User: The target is an acyl-CoA synthetase from Bosea, possibly just one domain of it. Where does this 68-residue minibinder sit on it?

Target: MVRPTADGVQIDLSAPPDLAYLAGHFPEAPIVPGVVQINWAIELAARHLQLVLEAGTQFQVKYRRVFLPGRPVTLTLTNKNGALRFDYADQGDVLSSGSIRLKHGESR

Starting binder: SLVGPVLVMLERGRVRAEFSVPPDLPPAERERAARRAAAIVLGRPLADVELERIGPNRYRLESPWRLQ

The two are predicted to dock like this:
């Protein structure tokens, strides 16, 4: 489910537990890799906010709790004050958050 | 917080990250903490991580990456 907000969008999602990128690194407790979380935020910002980031974009990210596959998670994307921010949350518990300052031409 | 703040750069076929570990850890424990942080960022076994120490408690990683 995708919900427009004043400064962006909220997206309900769940990481599939059988994705190939989960194989072989934490066999007892697979986790969604931190870079995958960033990549999904970039792709969804392009899709839902028409915001395309330049290659080599640098995010500042905090990973607070493990992002487990198969759980319902809400992604909040915010484009405000010249910055794109993402937050992943599981029922209000923040899993990760990140931000990047936008350059001209990255906002539409 | 599990890890952070981490500076992460995604490029064509590559990821680069920089972060600090707690400075009050003994040196061997600093490297273990850095490898845990790298594993969380990359989602890979610790043995696969190319990790460079760039300060007393600061680390940089660079790795190929691709979303499958």
């Amino acid at each position: 489910m995708v919900r427009p907000t004043a400064d962006g969008v909220q997206i309900d999602l769940s990481a599939p537990p059988d994705l190939a990128y989960l194989a072989g690194h934490f066999p007892e407790a697979p986790i969604v890799p931190g870079v995958v979380q960033i990549n999904w935020a970039i792709e969804l910002a392009a899709r839902h906010l028409q915001l395309v980031l330049e290659a080599g974009t640098q995010f500042q990210v905090k990973y607070r709790r493990v992002f487990l596959p198969g759980r319902p998670v809400t992604l909040t994307l915010t484009n405000k004050n010249g910055a794109l921010r993402f937050d992943y949350a599981d029922q209000g518990d923040v899993l990760s958050s990140g931000s990047i300052r936008l350059k001209h031409g990255e906002s539409r | 917080s599990l890890v952070g703040p981490v500076l992460v750069m995604l490029e064509r076929g590559r990821v680069r990250a920089e972060f600090s570990v707690p400075p009050d850890l003994p040196p061997a424990e600093r490297e273990r903490a850095a490898r845990r942080a790298a594993a969380i960022v990359l989602g890979r076994p610790l043995a696969d991580v190319e990790l460079e120490r760039i300060g007393p408690n600061r680390y940089r990683l660079e790795s190929p990456w691709r979303l499958q």

Reply: The site comprises a target strand from Gly56 to Tyr63, the loop after it, a helix bearing Gly34, Val35, Ile38 and Asn39, and a loop containing His25 and Phe26. The binder's first strand pairs with the target strand, and its helix ends beside the target's Gly34. All structures and outcomes here are computed, not measured. Each variant is compared with the parent sequence, the best binder so far.

User: What do the binder substitutions Val8Ile and Val41Ile do?

Reply: Val8 touches the target's Ile38 and makes a backbone hydrogen bond with its Phe59, while Val41 bonds similarly to its Gly34 and Val35. Predicted affinity is about unchanged, so the parent sequence stays. Those bonds persist, and Ile8 also reaches target Val61 and Tyr63, but binder Ile40 leaves that tyrosine. There seems to be room for the extra carbons, without net benefit.

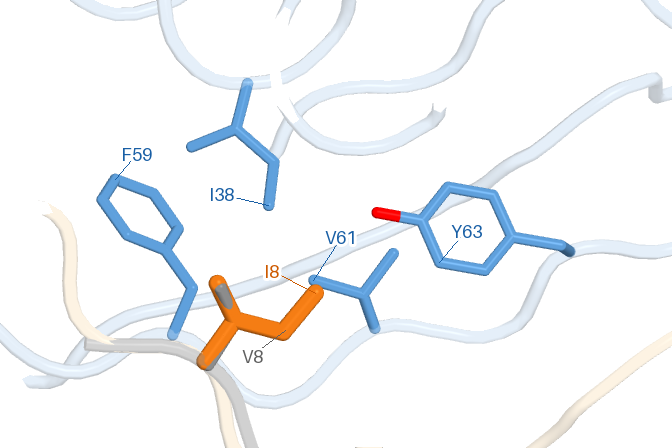
Val8Ile beside target Ile38, Phe59, Val61 and Tyr63, with the old side chain gray, the new one orange and target residues blue. Dashes in these pictures mark polar contacts in a single prediction; a bond that most other predictions lack is treated as absent in the text.

User: What about Ser1Trp with Gly43His?

Reply: Ser1 grazes target Tyr63 and Arg64, and the Gly43 backbone hydrogen-bonds to target His25. This variant scores below the parent sequence. Trp1 lies against target Lys62 through Arg64, while His43 bonds to the backbone of target Ala29. Binder positions 43 and 45 both lose His25, which may outweigh the gains, though neither substitution is isolated.

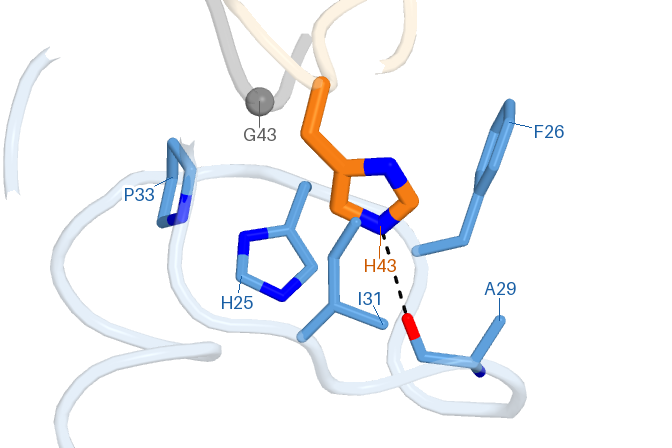
Gly43His with target His25, Phe26, Ala29, Ile31 and Pro33.

User: And Leu2Gly, Met9Ile and Val15Trp?

Reply: Leu2 bonds to the backbone of target Tyr63 and rests against its Arg64 through Val66. Met9 touches target Gly56, and Val15 target Val35. Predicted affinity decreases sharply. Ile9 and Trp15 keep those partners, but Gly2 has no lasting contact, and binder Val3 and Pro5 lose theirs. Flexible glycine plausibly lets the N-terminus fray, and the bulky tryptophan may contribute too.

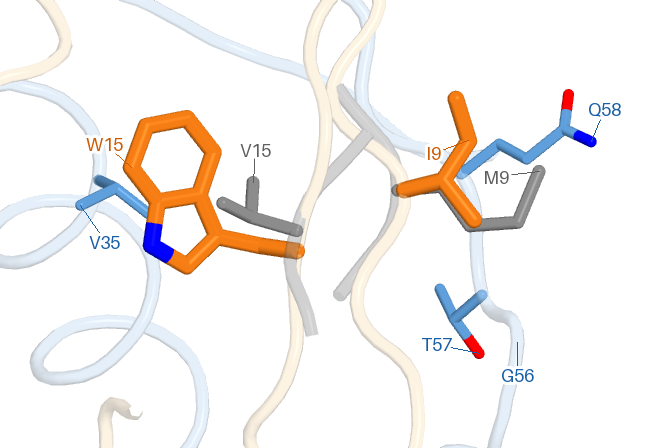
Met9Ile and Val15Trp near target Val35, Gly56, Thr57 and Gln58.

User: How do Pro5Leu and Leu10Tyr fare?

Reply: Pro5 touches target Gln60. Leu10 nestles among the target's Val35, Ile38 and Asn39 and bonds to its Gly56 backbone. The pair scores below the parent sequence. Leu5 keeps its partner, whereas Tyr10 hydrogen-bonds to Asn39 and gives up the rest. Tyrosine probably fits this partly hydrophobic spot less well than leucine.

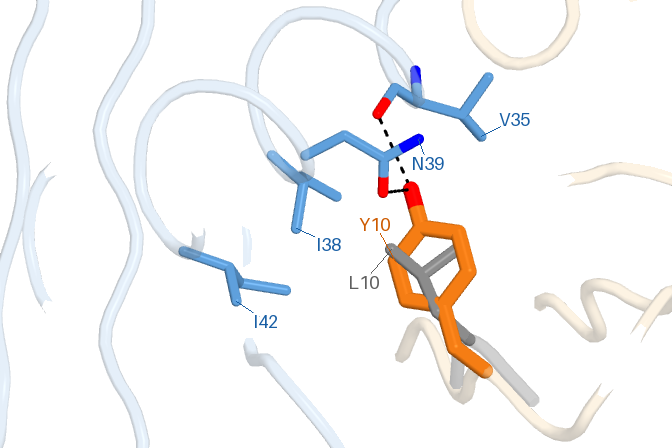
Leu10Tyr with target Val35, Ile38, Asn39 and Ile42.

User: What happens with Pro5Trp, Arg44Lys and Leu67Phe?

Reply: The old residues respectively touch target Gln60, brush its His25 and contact its Tyr21. The variant scores level with the parent sequence. Trp5 spreads over target Gln60 through Lys62, Phe67 moves to target Val35 and Asn39, and Lys44 has no stable partner. The broader contact brings no evident advantage.

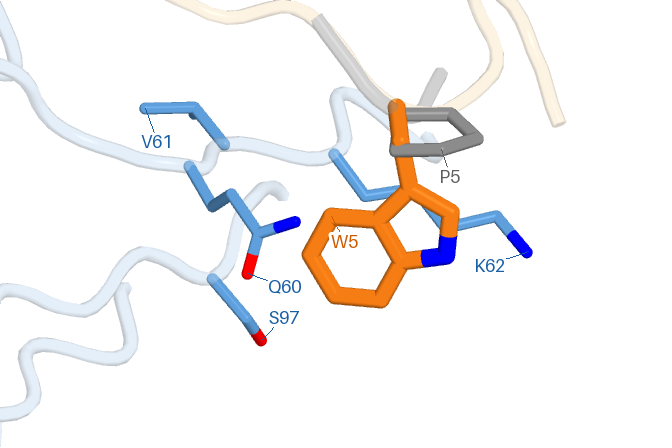
Pro5Trp beside target Gln60, Val61, Lys62 and Ser97.

User: And Leu7Phe, Val8Ile and Glu50Pro?

Reply: Leu7 lies against target Gln58 and Gln60, Val8 meets target Ile38 and Phe59, and Glu50 makes no consistent contact. Predicted affinity holds steady. Phe7 keeps both glutamines, Ile8 again adds target Val61 and Tyr63, and Pro50 remains unengaged. These strand positions appear to tolerate somewhat larger hydrophobic residues.

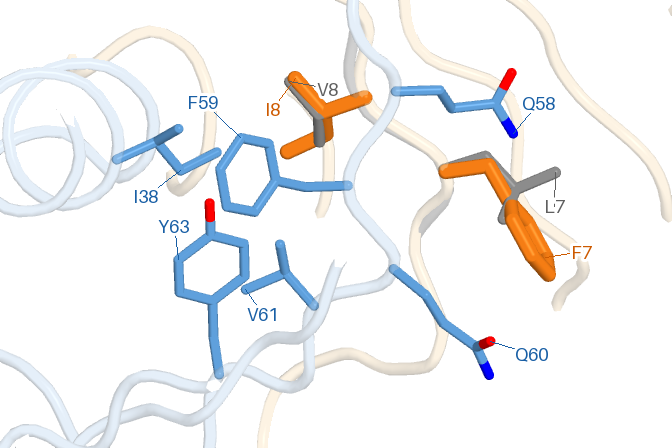
Leu7Phe and Val8Ile with target Ile38, Gln58 through Val61, and Tyr63.

User: What about Val15Glu with Leu67Ala?

Reply: Val15 contacts target Val35, and Leu67 target Tyr21. This variant scores far below the parent sequence. Glu15 still sits against Val35, Ala67 disengages, and binder Val6 and Trp65 lose target Tyr63 and Asn39 respectively. Pressing a charge against a hydrophobic side chain is a likely cost, although the alanine's share is unknown.

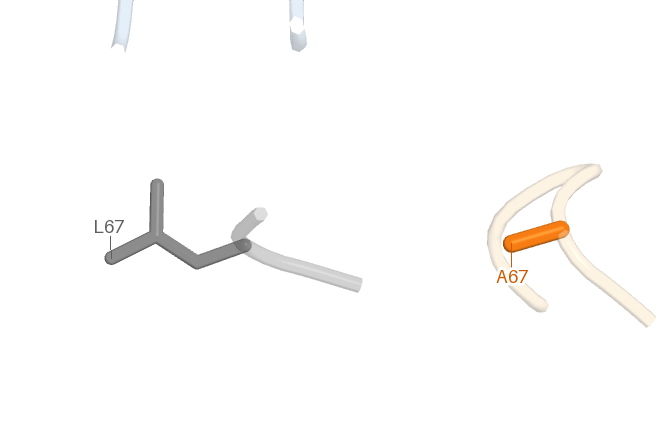
Leu67Ala, with the old binder laid onto the new pose.

User: How do Leu2Ala, Val6Leu and Leu7Phe compare?

Reply: Leu2 spans target Tyr63 through Val66, and Leu7 touches target Gln58 and Gln60. Val6 bonds to the target's Val61 backbone and touches its Tyr63. Predicted affinity hardly moves. Leu6 and Phe7 preserve their contacts, while Ala2 retains only target Arg64. Binder Val3 stays attached, unlike in the glycine variant, so a small side chain at position 2 may suffice.

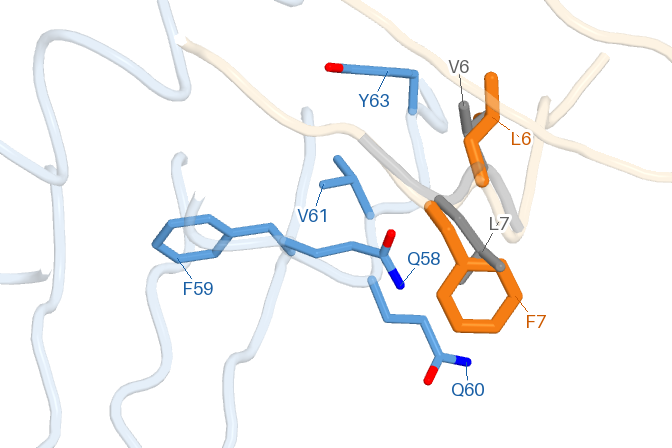
Val6Leu and Leu7Phe along target Gln58 through Val61 and Tyr63.

User: And Pro5Ala with Ala39Glu?

Reply: Pro5 rests on target Gln60, and Ala39 just reaches target Phe26. The result is about even with the parent sequence. Ala5 keeps its contact, and Glu39 meets the ring more fully. Position 5 looks permissive, while glutamate's charge may offset its added packing.

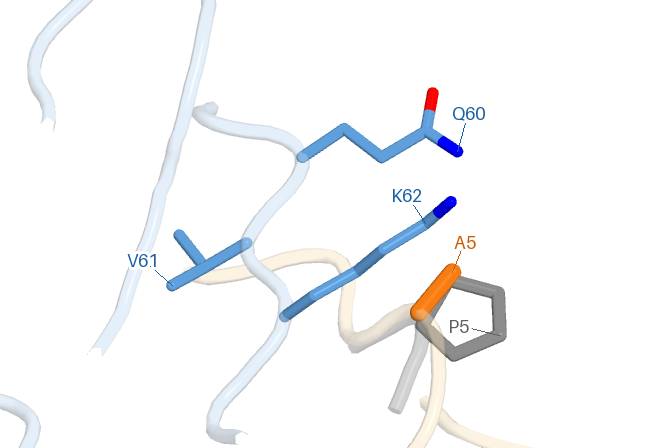
Pro5Ala near target Gln60, Val61 and Lys62.

User: What do Val6Lys, Leu10Arg and Leu42Met do?

Reply: Val6 and Leu10 pair with the target strand, their side chains meeting its Tyr63 and its helix respectively. Leu42 skims target Pro33 and Val35. Predicted affinity decreases greatly. The binder cannot be placed reliably, so its new contacts are unknown. Putting charges at two hydrophobic interface positions is a plausible cause.

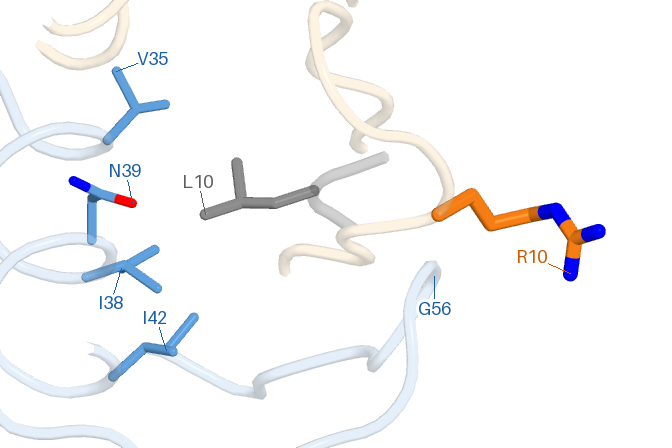
Leu10Arg, with the variant laid onto the earlier pose, near target Val35, Ile38, Asn39, Ile42 and Gly56.

User: What about Gly4Tyr and Val6Pro?

Reply: Gly4 lightly touches target Val61 and Lys62, and Val6 engages target Val61 and Tyr63. The variant scores far below the parent sequence. Its position on the target is again uncertain. Proline lacks a backbone amide hydrogen and probably disrupts strand pairing, though replacing the glycine could also matter.

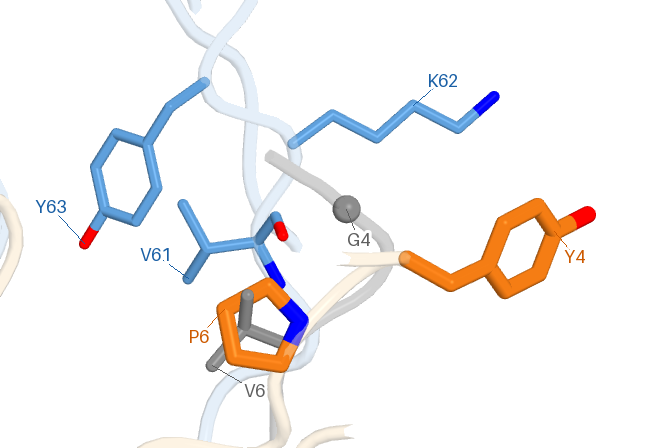
Gly4Tyr and Val6Pro with target Val61, Lys62 and Tyr63.

User: And Leu2Phe, Met9His and Pro45Thr?

Reply: Leu2 lies along target Tyr63 through Val66, Met9 on target Gly56, and Pro45 on target His25. There is no clear change in predicted affinity. Phe2 keeps only target Arg64, His9 hydrogen-bonds to the Gly56 backbone, and Thr45 makes only glancing contact. Gains and losses may cancel.

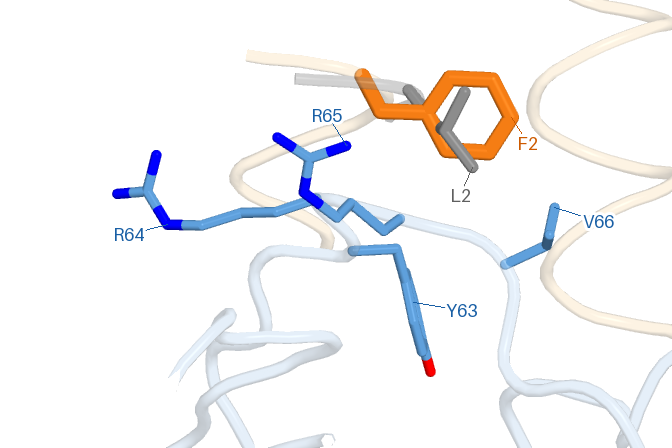
Leu2Phe beside target Tyr63, Arg64, Arg65 and Val66.

User: How do Met9Lys and Ala39Ile fare?

Reply: Met9 touches target Gly56, and Ala39 grazes target Phe26. This variant scores above the parent sequence and replaces it. Lys9 keeps the same partner, and Ile39 settles against Phe26, although binder Pro45 loses target His25. A hydrophobic side chain may suit that ring better than glutamate does, but the lysine's effect cannot be separated.

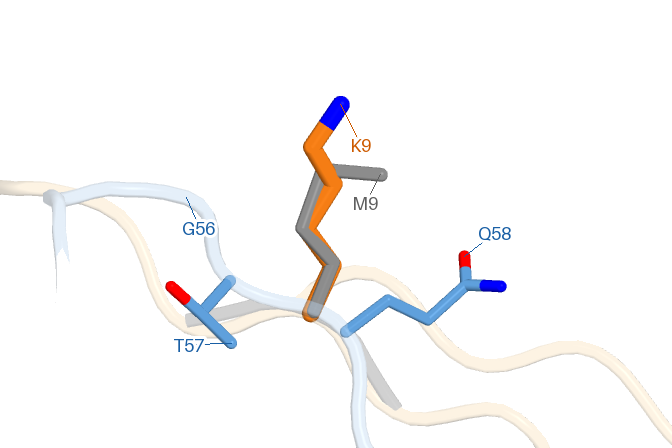
Met9Lys with target Gly56, Thr57 and Gln58.

User: On that parent sequence, what about Leu2Gly, Gly4Ala and Leu42Trp?

Reply: Leu2 now bonds to the backbones of target Tyr63 and Arg64. Gly4 brushes target Val61 and Lys62, and Leu42 target Pro33 and Val35. Predicted affinity decreases. Ala4 and Trp42 make only faint contact, Gly2 lets go, and binder Val3 loses Tyr63. This echoes the earlier Leu2Gly variant and supports the fraying explanation.

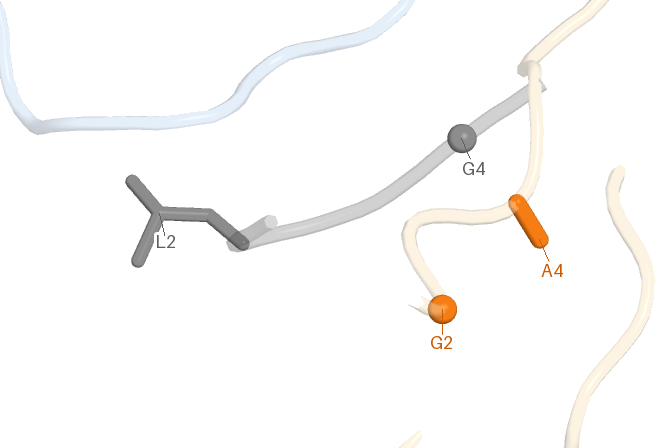
Leu2Gly and Gly4Ala, with the old binder laid onto the new pose.

User: And Val8Ile, Lys9His and Val41Ser?

Reply: Val8 meets target Ile38 and Phe59, Lys9 touches target Gly56, and Val41 bonds to target Gly34 and Val35. The combination scores far below the parent sequence. The backbone bonds survive and His9 hydrogen-bonds to target Gln58, but binder Val15 loses Val35. Since Ile8 and His9 are tolerated in other variants, suspicion falls on small, polar Ser41 loosening the local packing, though losing Lys9 may count too.

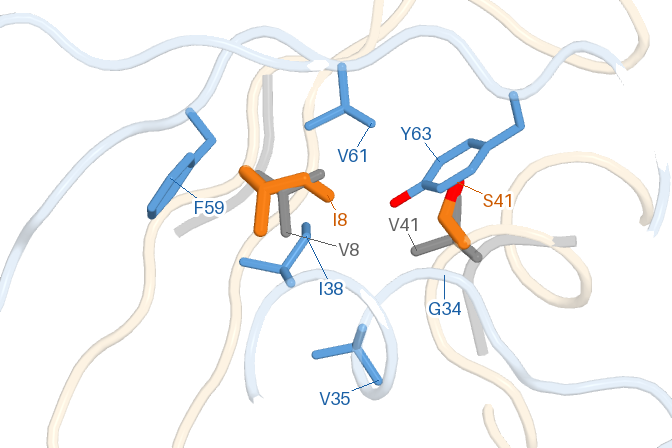
Val8Ile and Val41Ser among target Gly34, Val35, Ile38, Phe59, Val61 and Tyr63.

User: What happens with Ser1Asp and Val41Ile?

Reply: Ser1 skims target Tyr63 and Arg64, and Val41 bonds to target Gly34 and Val35. Here predicted affinity decreases. Ile41 keeps its bonds, and Asp1 forms a salt bridge with Arg64, but binder Leu2 loses its backbone bond to that arginine. Ile41 is tolerated earlier, so Asp1 is the likelier cause. Salt bridges at a flexible terminus often contribute little.

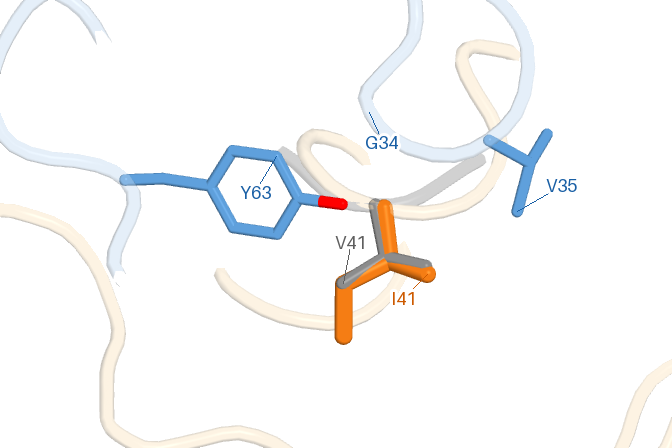
Val41Ile beside target Gly34, Val35 and Tyr63.

User: What about Ile40Val, Arg66His and Leu67Pro?

Reply: Ile40 bonds to the target's Gly34 backbone and touches its Tyr63. Arg66 brushes target Tyr21, and Leu67 now rests on target Asn39. Predicted affinity increases, making this the new parent sequence. Val40 keeps both interactions, while His66 and Pro67 have little or no contact. Binder Val41 gains Tyr63 as binder Val6 loses it. Repacking around that tyrosine or a stiffer tail might help, but the contacts do not clearly explain the gain.

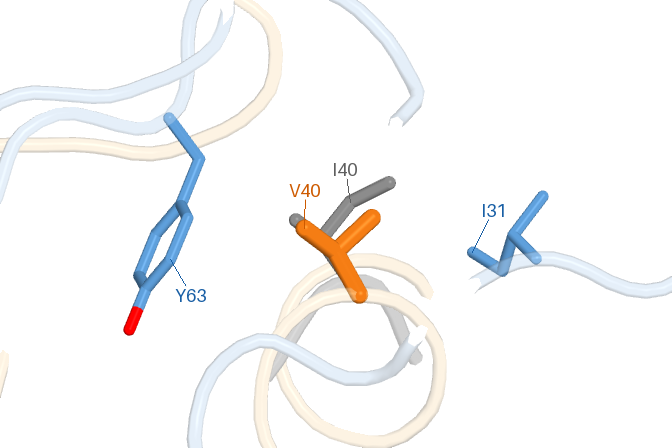
Ile40Val with target Ile31 and Tyr63.

User: Which design is best overall?

Reply: The one carrying Met9Lys, Ala39Ile, Ile40Val, Arg66His and Leu67Pro, which scores far above the start and has a confidently predicted interface.

Final binder: SLVGPVLVKLERGRVRAEFSVPPDLPPAERERAARRAAIVVLGRPLADVELERIGPNRYRLESPWHPQ

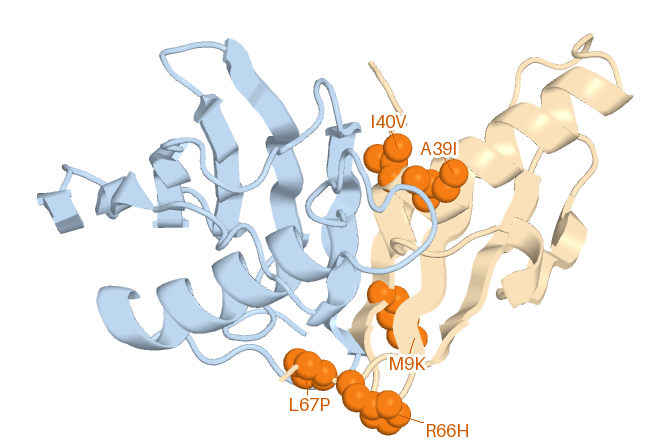
The final complex, with the target pale blue, the binder pale orange and side chains that differ from the start as orange spheres.

User: What does this target want from a binder?

Reply: The predictions favor intact backbone pairing of binder positions 3, 6, 8 and 10 with the target strand, plus backbone bonds from positions 40 and 41 to the start of the target helix.

Around that framework they favor aliphatic binder side chains: valine or leucine at 6, valine or isoleucine at 8 and 41, and Leu10 and Val15 against target Val35, which binder Trp65 also covers. Ile39 on target Phe26 and Val40 on target Tyr63 belong to the favored combinations, though neither is tested alone. Binder positions 5, 7 and 9 accept some variety, and position 2 takes leucine, alanine or phenylalanine.

The lower-scoring combinations suggest avoiding glycine at 2, proline at 6, charges at 6, 10 or 15, large aromatics at 10 or 15, and serine at 41, and being cautious about replacing Ser1 or Gly43. Extra contacts alone do not reliably increase predicted affinity.